# Shaping a nanobody against a PTS EIIB domain

The target is a PTS EIIB type-1 domain-containing protein, and the sequence used may represent just one domain of it.

Target: MASKAEKIVAGLGGLDNIEEVEGCITRLRTEVHDASLVDEAALKAAGAHGVVKMGTAIQVVIGTDADPIAAEIEDMM

Starting nanobody (VHH): QVQLVESGGGMVQPGGSLRLSCAASGFPFSLYRMSWVRRAPGKGPEWVSTIYVLKNYTDYADSVKGRFTISRDNAKNTLYLQMNSLKPEDTALYYCAKRERRRGLEVDYWGQGTQVTVSS

The two are predicted to dock like this:
């Protein structure tokens, strides 16, 4: 069973698509290599309340667990 | 350590089939897109196919579309390439490849390769 952090990584296109991730209060602030691999429906199914795409900068609004989730993702990297 | 070990190659007649496997370890396999690349004698590397993380989306080089099928088993950390209707031009050393690109570091990992020879 995939964790919330793993589901979010999958929705961002996999670990090799993530250049940077940072927790900011209720948001994951990410930079990805290929924005076309970012699946908003998958991110919402993983628990995201919203997804903002600005080119390759992707913000995922996930709630107050943003910092622990960012840490989990950084540990995978 | 990342390890990629290809197997399943061999000699086959034109029109035949082979199934290649790639055993992966040392990284979270299910979270990476994976590719097959081949190197024919005297040629540089040629991309064959990619399988992505979500929805099992796949993509193929035009030269293999309809004949080759890439798949993965995340529970076994294994990547596959089913090769049907093999042609002499498919003769090559086949590699399983993992792209590594994060925080400005771009490194591709390759296995040792498995030889496929299609001869009449």
């Amino acid at each position: 069973m995939a964790s919330k952090a793993e589901k979010i990584v999958a929705g961002l296109g996999g670990l090799d698509n993530i250049e940077e991730v940072e927790g900011c209060i209720t948001r994951l602030r990410t930079e990805v290599h290929d924005a076309s691999l970012v699946d908003e429906a998958a991110l919402k199914a993983a628990g995201a309340h919203g997804v903002v795409k600005m080119g390759t900068a992707i913000q995922v609004v996930i709630g107050t667990d943003a910092d622990p989730i960012a840490a989990e993702i950084e540990d995978m990297m | 350590q990342v390890q990629l070990v290809e197997s399943g190659g061999g000699m086959v007649q034109p029109g035949g089939s082979l199934r290649l496997s790639c055993a992966a370890s040392g990284f979270p396999f299910s979270l990476y897109r994976m590719s097959w690349v081949r190197r024919a004698p005297g040629k540089g590397p040629e991309w064959v196919s990619t399988i992505y993380v979500l929805k099992n989306y796949t993509d193929y080089a035009d030269s293999v579309k309809g004949r080759f099928t890439i798949s993965r088993d995340n529970a076994k950390n294994t990547l596959y390439l089913q090769m049907n209707s093999l042609k002499p031009e498919d003769t090559a050393l086949y590699y399983c490849a993992k792209r590594e690109r994060r925080r400005g570091l771009e490194v591709d990992y390759w296995g040792q390769g498995t030889q496929v020879t299609v001869s009449s």

In the starting model, the binder's CDR1 sits against a helical stretch of the target. Binder L31 rests on target V9 and L15 and shares a backbone hydrogen bond with L15. Binder Y32 covers target L15 and D16, and binder R33 forms a salt bridge with that aspartate.

CDR2 takes the adjoining surface: Y52 meets target L37, V53 lies over target A10 and G14, L54 touches target D39 and A42, and K55 pairs with the charge of D39. From CDR3, R101 leans on target H33 and hydrogen-bonds to it.

Residues are numbered sequentially along each chain, without an antibody numbering scheme. The structures, and every verdict on whether a mutation strengthens, weakens or preserves binding, are computed rather than measured. Each variant is built on and compared with the template, the best design up to that point.

## 1. Y32F

Y32F in CDR1 is predicted to be tolerated, and the template stays as it is. The tyrosine lies against target L15 and D16, and phenylalanine keeps its ring without the hydroxyl. This suggests that the hydroxyl adds little, although the variant cannot be placed reliably enough to compare contacts.

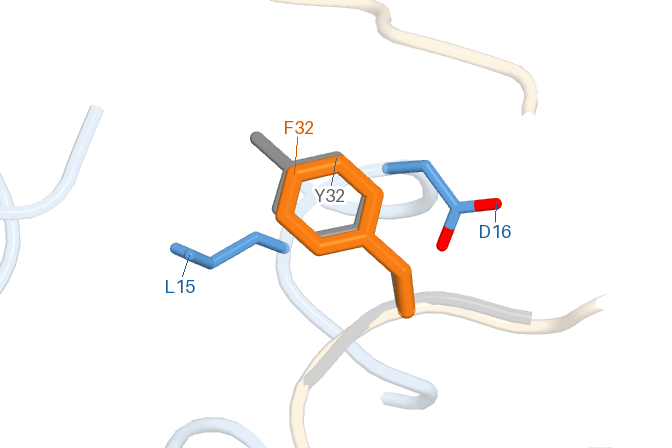
Binder Y32F beside target L15 and D16, with the old side chain in gray, the new one in orange and target residues in blue. Here and below, any dashes link polar atoms that lie close in one sampled model; a bond that most other predictions lack is treated as absent in the text.

## 2. R33N, V53I, R102K

With R33N, V53I and R102K, one in each CDR, the variant comes out about level in the prediction and is not kept. Asparagine cannot reproduce the salt bridge to target D16, isoleucine adds bulk where valine meets target A10 and G14, and lysine replaces an arginine that only grazes target E19 and M77. The new pose is uncertain, and the mutations could be individually neutral or could offset one another.

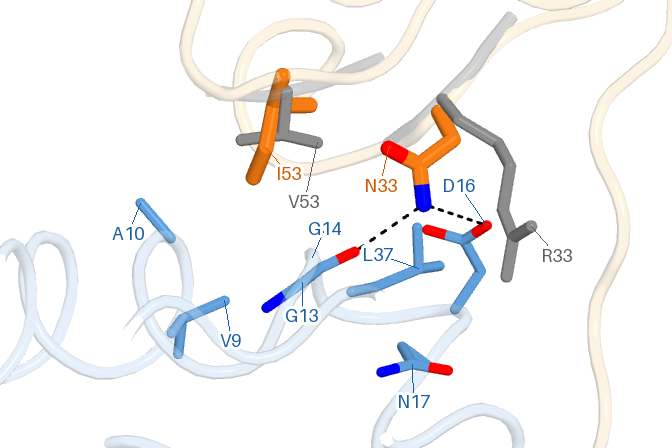
Binder R33N and V53I, with target residues including A10, G14 and D16.

## 3. R33S

The modelled interface improves with R33S in CDR1, and this variant becomes the template. Arginine presses against target D16 and pairs with its charge, whereas serine hydrogen-bonds to it through both backbone and side chain. A short donor may let the loop settle around the carboxylate without the cost of immobilizing a long, flexible side chain.

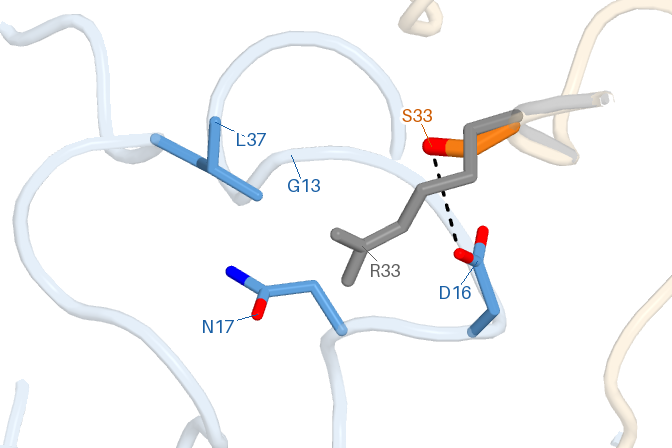
Binder R33S with target G13, D16, N17 and L37.

## 4. S33D

S33D is computed to be strongly unfavorable, so serine stays. Its hydrogen bonds to target D16 give way to a model with no dependable binding arrangement. The likely trouble is that aspartate removes a side-chain donor and puts one negative charge next to another.

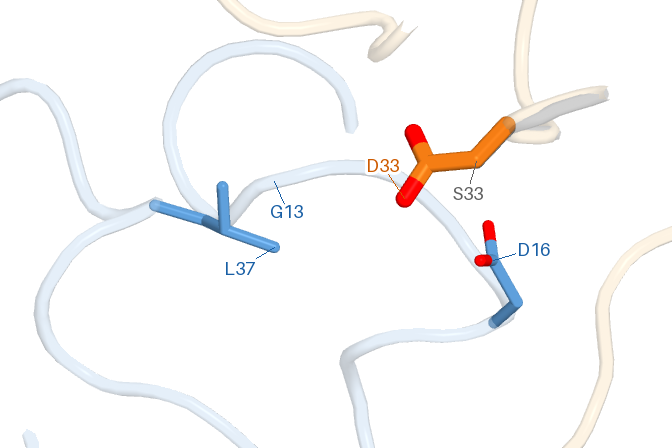
Binder S33D near target G13, D16 and L37, with the variant superimposed on the template's pose.

## 5. Y32W, K55N, Y57R

Y32W in CDR1, together with K55N and Y57R in CDR2, is predicted to be advantageous, and all three enter the template. Tryptophan covers target L15 and D16 as tyrosine does, but with a broader ring. Binder K55 has no stable contact in the outgoing template, despite its salt bridge at the start, while the shorter N55 hydrogen-bonds to target D39.

Binder Y57 only skims the surface, but R57 lies along target L37 and hydrogen-bonds to the backbone and side chain of target S36. Each change is plausible as a source of the gain, and this comparison cannot separate them.

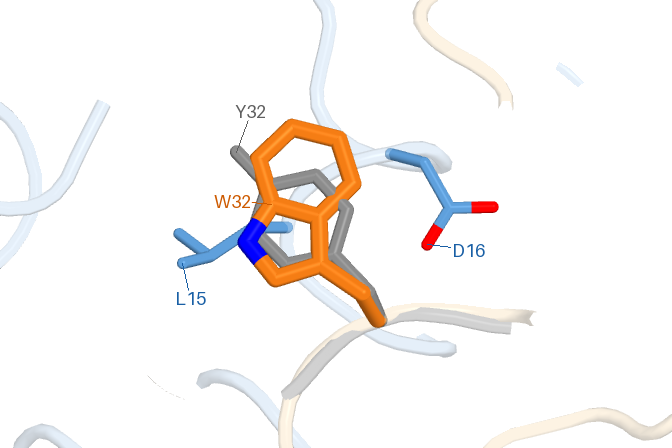
Binder Y32W against target L15 and D16.

## 6. L31V, W32R, R102Q

The combination of L31V, W32R and R102Q falls far behind in the prediction and is dropped. In the template, binder L31 and W32 together cover target V9, L15 and D16, and binder R102 now rests on target M77. The variant has no trustworthy pose. Shortening the leucine and exchanging an aromatic ring for a charge probably spoils the nonpolar fit of CDR1, though no single mutation can be blamed.

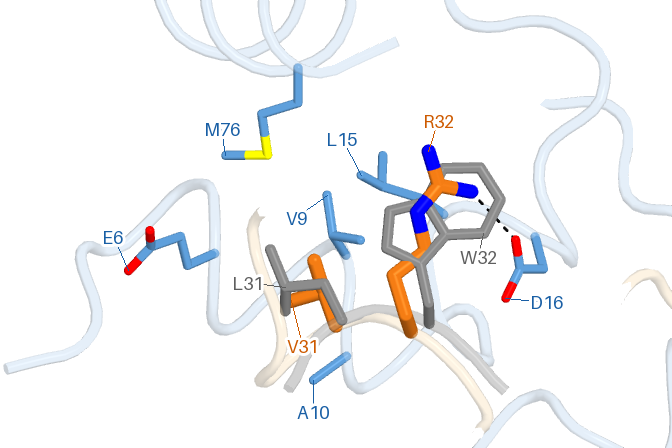
Binder L31V and W32R among target residues including V9, L15 and D16.

## 7. S33T, L54Y, R103D

With S33T, L54Y and R103D, the modelled interface deteriorates sharply, leaving the template unchanged. Threonine preserves the hydrogen bonds to target D16, and CDR3 position 103 makes no lasting contact before or after. In CDR2, L54 touches target A10 and D39, while Y54 touches D39 and A42.

Unmutated binder residues also lose their partners: N55 its hydrogen bond to target D39, R57 its contact with target L37, and R102 its contact with target M77. The bulky tyrosine may displace its neighbors, or the added aspartate may be repelled by this acidic target.

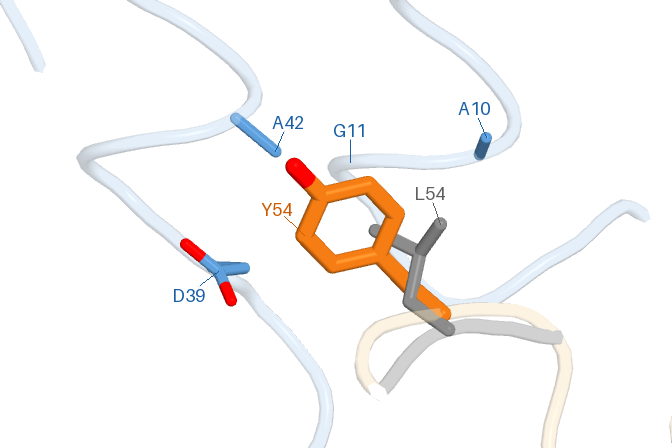
Binder L54Y with target A10, G11, D39 and A42.

## 8. R101T

R101T in CDR3 is expected to hurt, and arginine is retained. It lies against target H33 and hydrogen-bonds to it through the binder backbone. Threonine loses these interactions and merely brushes target D16, which suggests that this position needs arginine's reach and perhaps its positive charge.

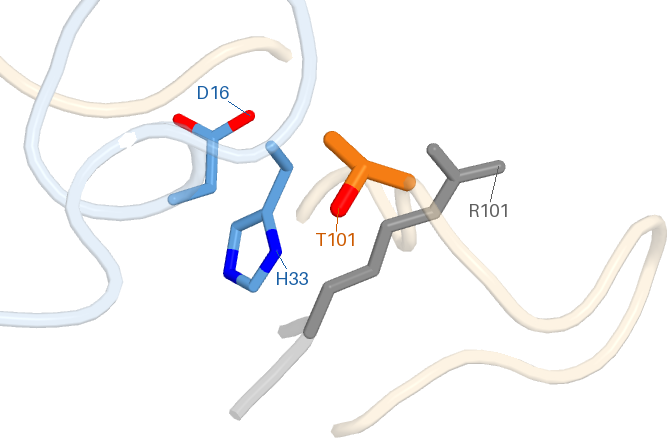
Binder R101T near target D16 and H33, with the template superimposed on the variant's pose.

## 9. L31F, S33D, R103K

Together, L31F, S33D and R103K are predicted to be severely damaging, and none is carried forward. No reliable complex emerges to show how phenylalanine would sit on target V9 and L15, and binder R103 has no stable contact to lose. Since S33D, facing target D16, is very unfavorable alone in variant 4, this result says little about the other two mutations.

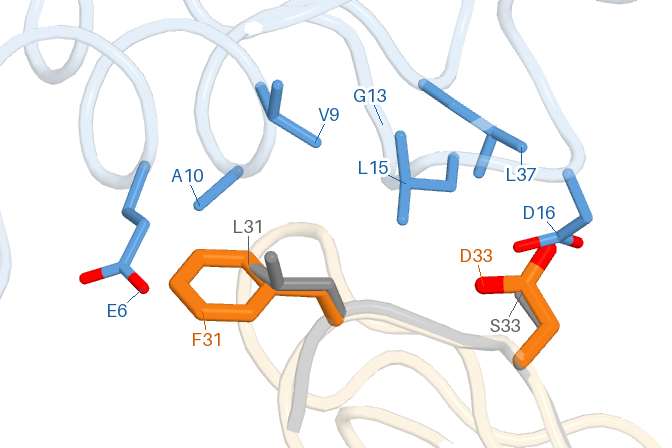
Binder L31F and S33D near target V9, L15 and D16, with the variant overlaid on the template's pose.

## 10. L31Q, S33T, L54V

L31Q, S33T and L54V are computed to be highly unfavorable as a set, so the template stands. Glutamine brings a polar amide to the position facing target V9 and L15, and valine shortens the side chain that reaches target A10 and D39. Threonine can keep the bonds to target D16, as variant 7 shows, so the lost leucines are the more obvious suspects. Without a well-defined pose, that remains a guess.

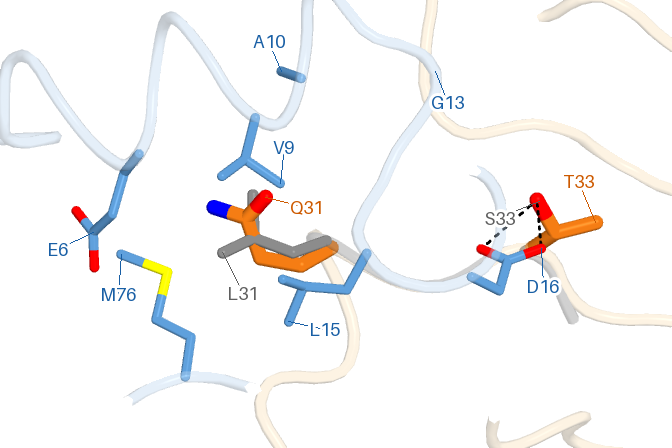
Binder L31Q and S33T, with target residues including V9, A10, L15 and D16.

## 11. P28M, W32F, L54Q

The variant carrying P28M, W32F and L54Q comes out behind in the prediction and is set aside. In CDR1, P28 hardly reaches target L15, whereas M28 settles on target M76, and F32 keeps the contacts with target L15 and D16. The backbone of binder G104 also gains a hydrogen bond to target E19.

Binder Q54, however, stays on target D39 but loses target A10. Reduced nonpolar coverage there, or from the smaller ring at position 32, may outweigh the additions.

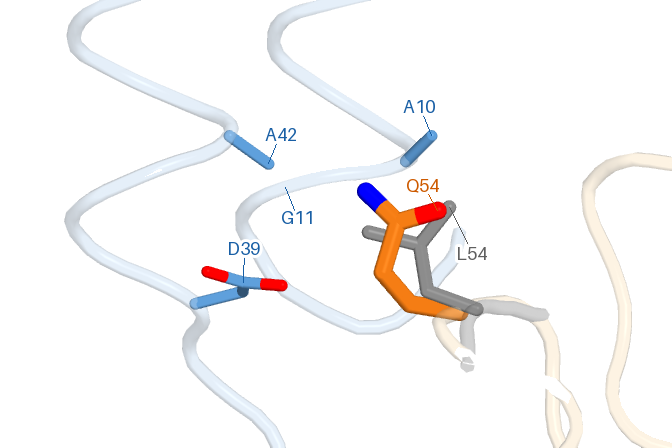
Binder L54Q beside target A10, G11, D39 and A42.

## 12. S33D

S33D, now on the template containing W32, N55 and R57, is again expected to hurt badly and is discarded. The serine that hydrogen-bonds to target D16 is gone, and the binder finds no convincing placement. The gains from variant 5 apparently cannot compensate for facing like charges.

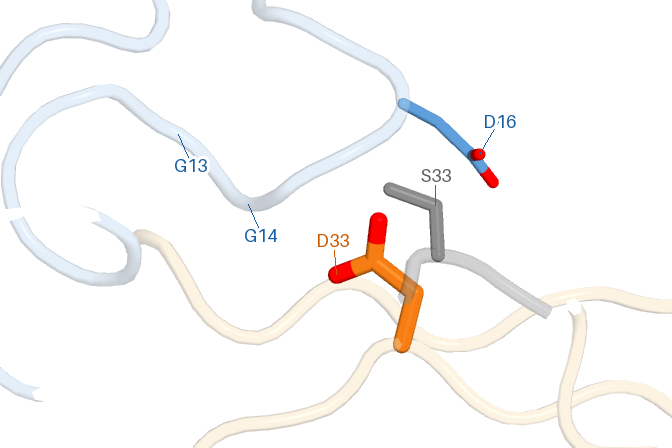
Binder S33D with target G13, G14 and D16.

## 13. L31T

The modelled interface deteriorates greatly with L31T alone, so leucine remains. In the template it fits against target V9 and L15 while its backbone bonds to that of L15. Threonine is shorter, more polar and branched close to the backbone, and probably cannot fill the same space. Its pose is unresolved, but this single mutation establishes how sensitive the prediction is to binder position 31.

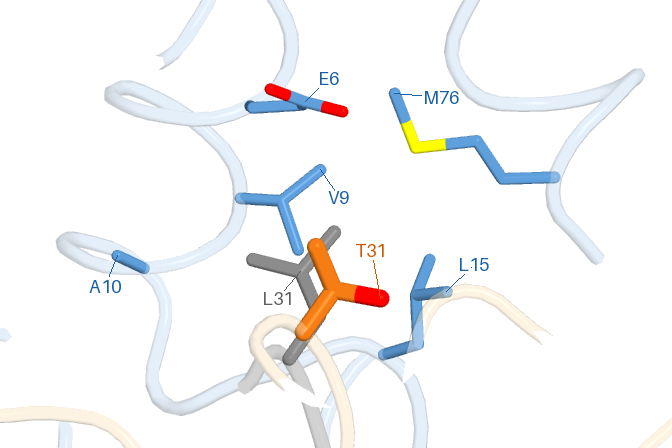
Binder L31T among target E6, V9, A10, L15 and M76.

## 14. L31R, Y52V, R101T

Combining L31R, Y52V and R101T is predicted to be very damaging, and the template is kept. These mutations alter the binder's partners for target V9 and L15, for L37 and for H33, respectively, and leave no credible pose. R101T is already unfavorable alone, and a charge on the leucine's nonpolar patch probably adds to the cost. The share due to Y52V is unknown.

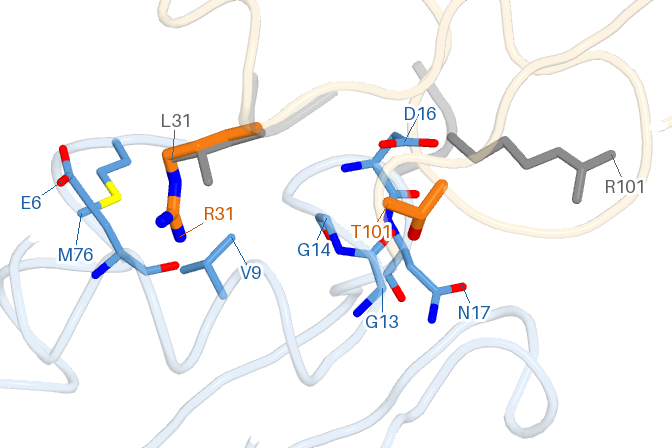
Binder L31R and R101T near target E6, V9 and D16, with the variant placed on the template's pose.

## 15. P28L, S33K, R102H

P28L, S33K and R102H leave the variant far behind in the prediction, and none is adopted. Binder L28 reaches target M76, while H102 loses the arginine's contact with target M77. Binder K33 keeps the backbone hydrogen bond to target D16 and replaces the hydroxyl's bond with side-chain packing and a salt bridge.

These contacts do not explain so large a loss. A long cation at position 33 may fit less well than serine, as variant 3 suggests, but that effect is not isolated here.

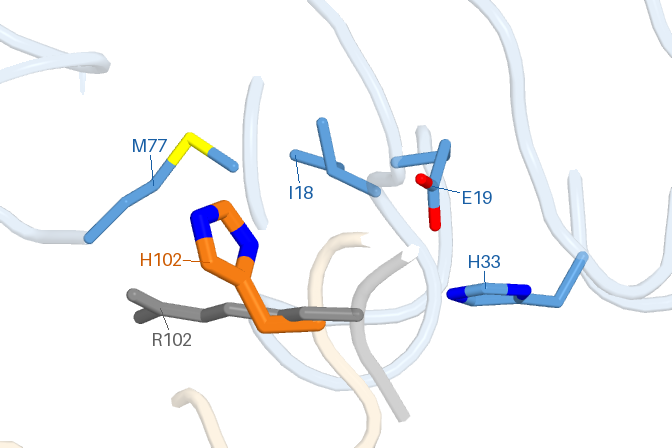
Binder R102H with target I18, E19, H33 and M77.

## 16. R57I

R57I in CDR2 is computed to be unfavorable, so the template keeps arginine. That residue hydrogen-bonds to target S36 and lies along target L37, whereas isoleucine holds on to neither. Hydrophobicity alone seems insufficient here, and a long, flexible side chain ending in hydrogen-bond donors appears better suited.

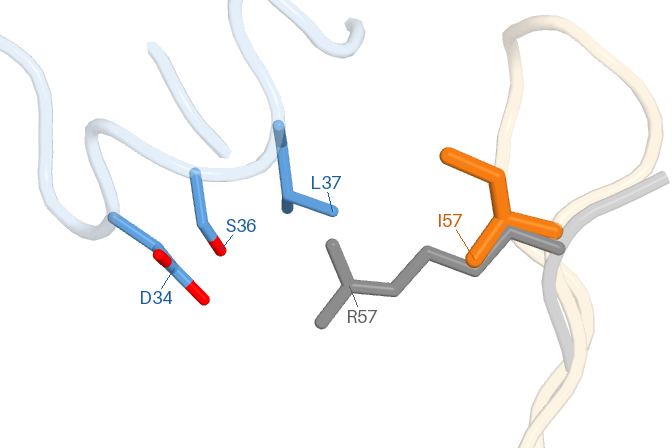
Binder R57I beside target D34, S36 and L37.

## 17. R102K

The modelled interface holds about steady with R102K in CDR3, and the mutation is not taken up. Arginine rests on target M77, while lysine has no persistent partner. The M77 contact therefore looks dispensable, at least when the positive charge is preserved.

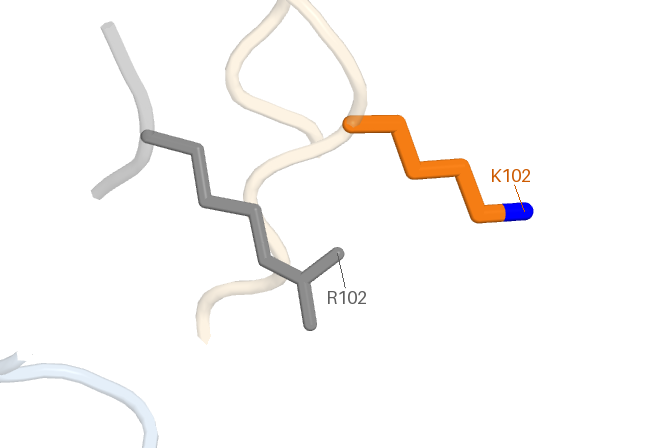
Binder R102K, with the template overlaid on the variant's pose and no target residue near enough to be drawn.

## 18. V53Q

V53Q in CDR2 is expected to hurt greatly, and valine stays. It sits over target A10, G13 and G14, where minimal side chains let the binder approach the backbone closely. The variant cannot be positioned with confidence, but a longer, polar side chain probably has little room there. Isoleucine, tolerated alongside other mutations in variant 2, is much closer to valine in chemistry.

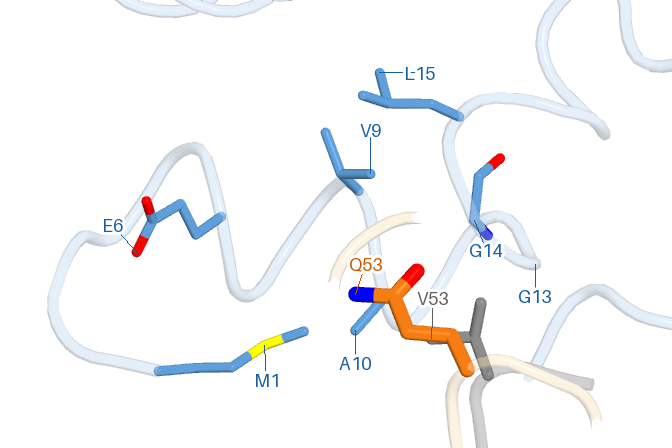
Binder V53Q, with target residues including A10, G13 and G14.

## 19. P28L, R103G, D108Y

With P28L in CDR1 and R103G and D108Y in CDR3, the variant comes out ahead in the prediction, and all three are kept. Leucine trades proline's marginal touch on target L15 for a nonpolar contact with target M76. Where binder R103 has no stable partner, G103 hydrogen-bonds through its backbone to target E19, and binder R101 gains a hydrogen bond to the backbone of target D16.

Glycine's flexibility may let CDR3 lie closer to the target. Binder position 108 makes no consistent contact as either residue, so any effect it has is unexplained, and the credit belongs to the set.

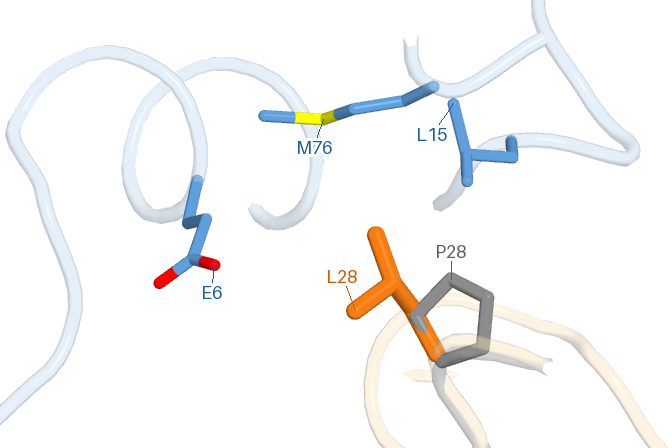
Binder P28L with target E6, L15 and M76.

## The final design and what the target wants

Variant 19 is the best design overall: QVQLVESGGGMVQPGGSLRLSCAASGFLFSLWSMSWVRRAPGKGPEWVSTIYVLNNRTDYADSVKGRFTISRDNAKNTLYLQMNSLKPEDTALYYCAKRERRGGLEVYYWGQGTQVTVSS

It carries P28L, Y32W, R33S, K55N, Y57R, R103G and D108Y. It comes out far ahead of the starting nanobody in the prediction, although confidence in its modelled interface is only moderate.

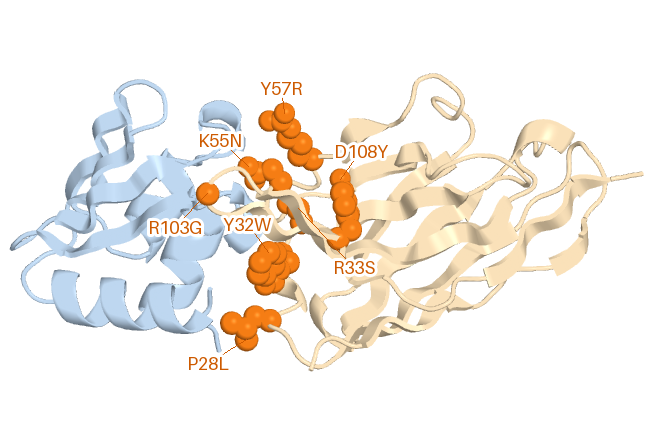
The whole final complex, with the target in pale blue, the binder in pale orange and side chains that differ from the start as orange spheres.

The predictions favor a closely fitted nonpolar center, with binder L31 on target E6, V9 and L15, and compact V53 over target A10, G13 and G14. Single mutations support the importance of both. Around them, the favored design places an aromatic ring at binder position 32 on target L15 and D16, Y52 on target L37, L54 on target A10 and D39, and L28 on target M76. Those preferences are less certain, as they rest mainly on combined mutations.

At the polar edges, the predictions favor arginine at binder positions 57 and 101, reaching target L37 and H33, and they are consistent with N55 bonding to target D39 and G103 to target E19. Serine is the best-supported choice at binder position 33. Its bonds to target D16, like those of binder R57 to target S36, appear in earlier templates but are not among the final model's contacts.

The predictions argue against an acid at binder position 33, polar replacements for L31 or V53, and short side chains at 57 or 101. They also give no automatic reward for a salt bridge to this acidic target, and appear to favor side chains whose length and shape fit the local surface.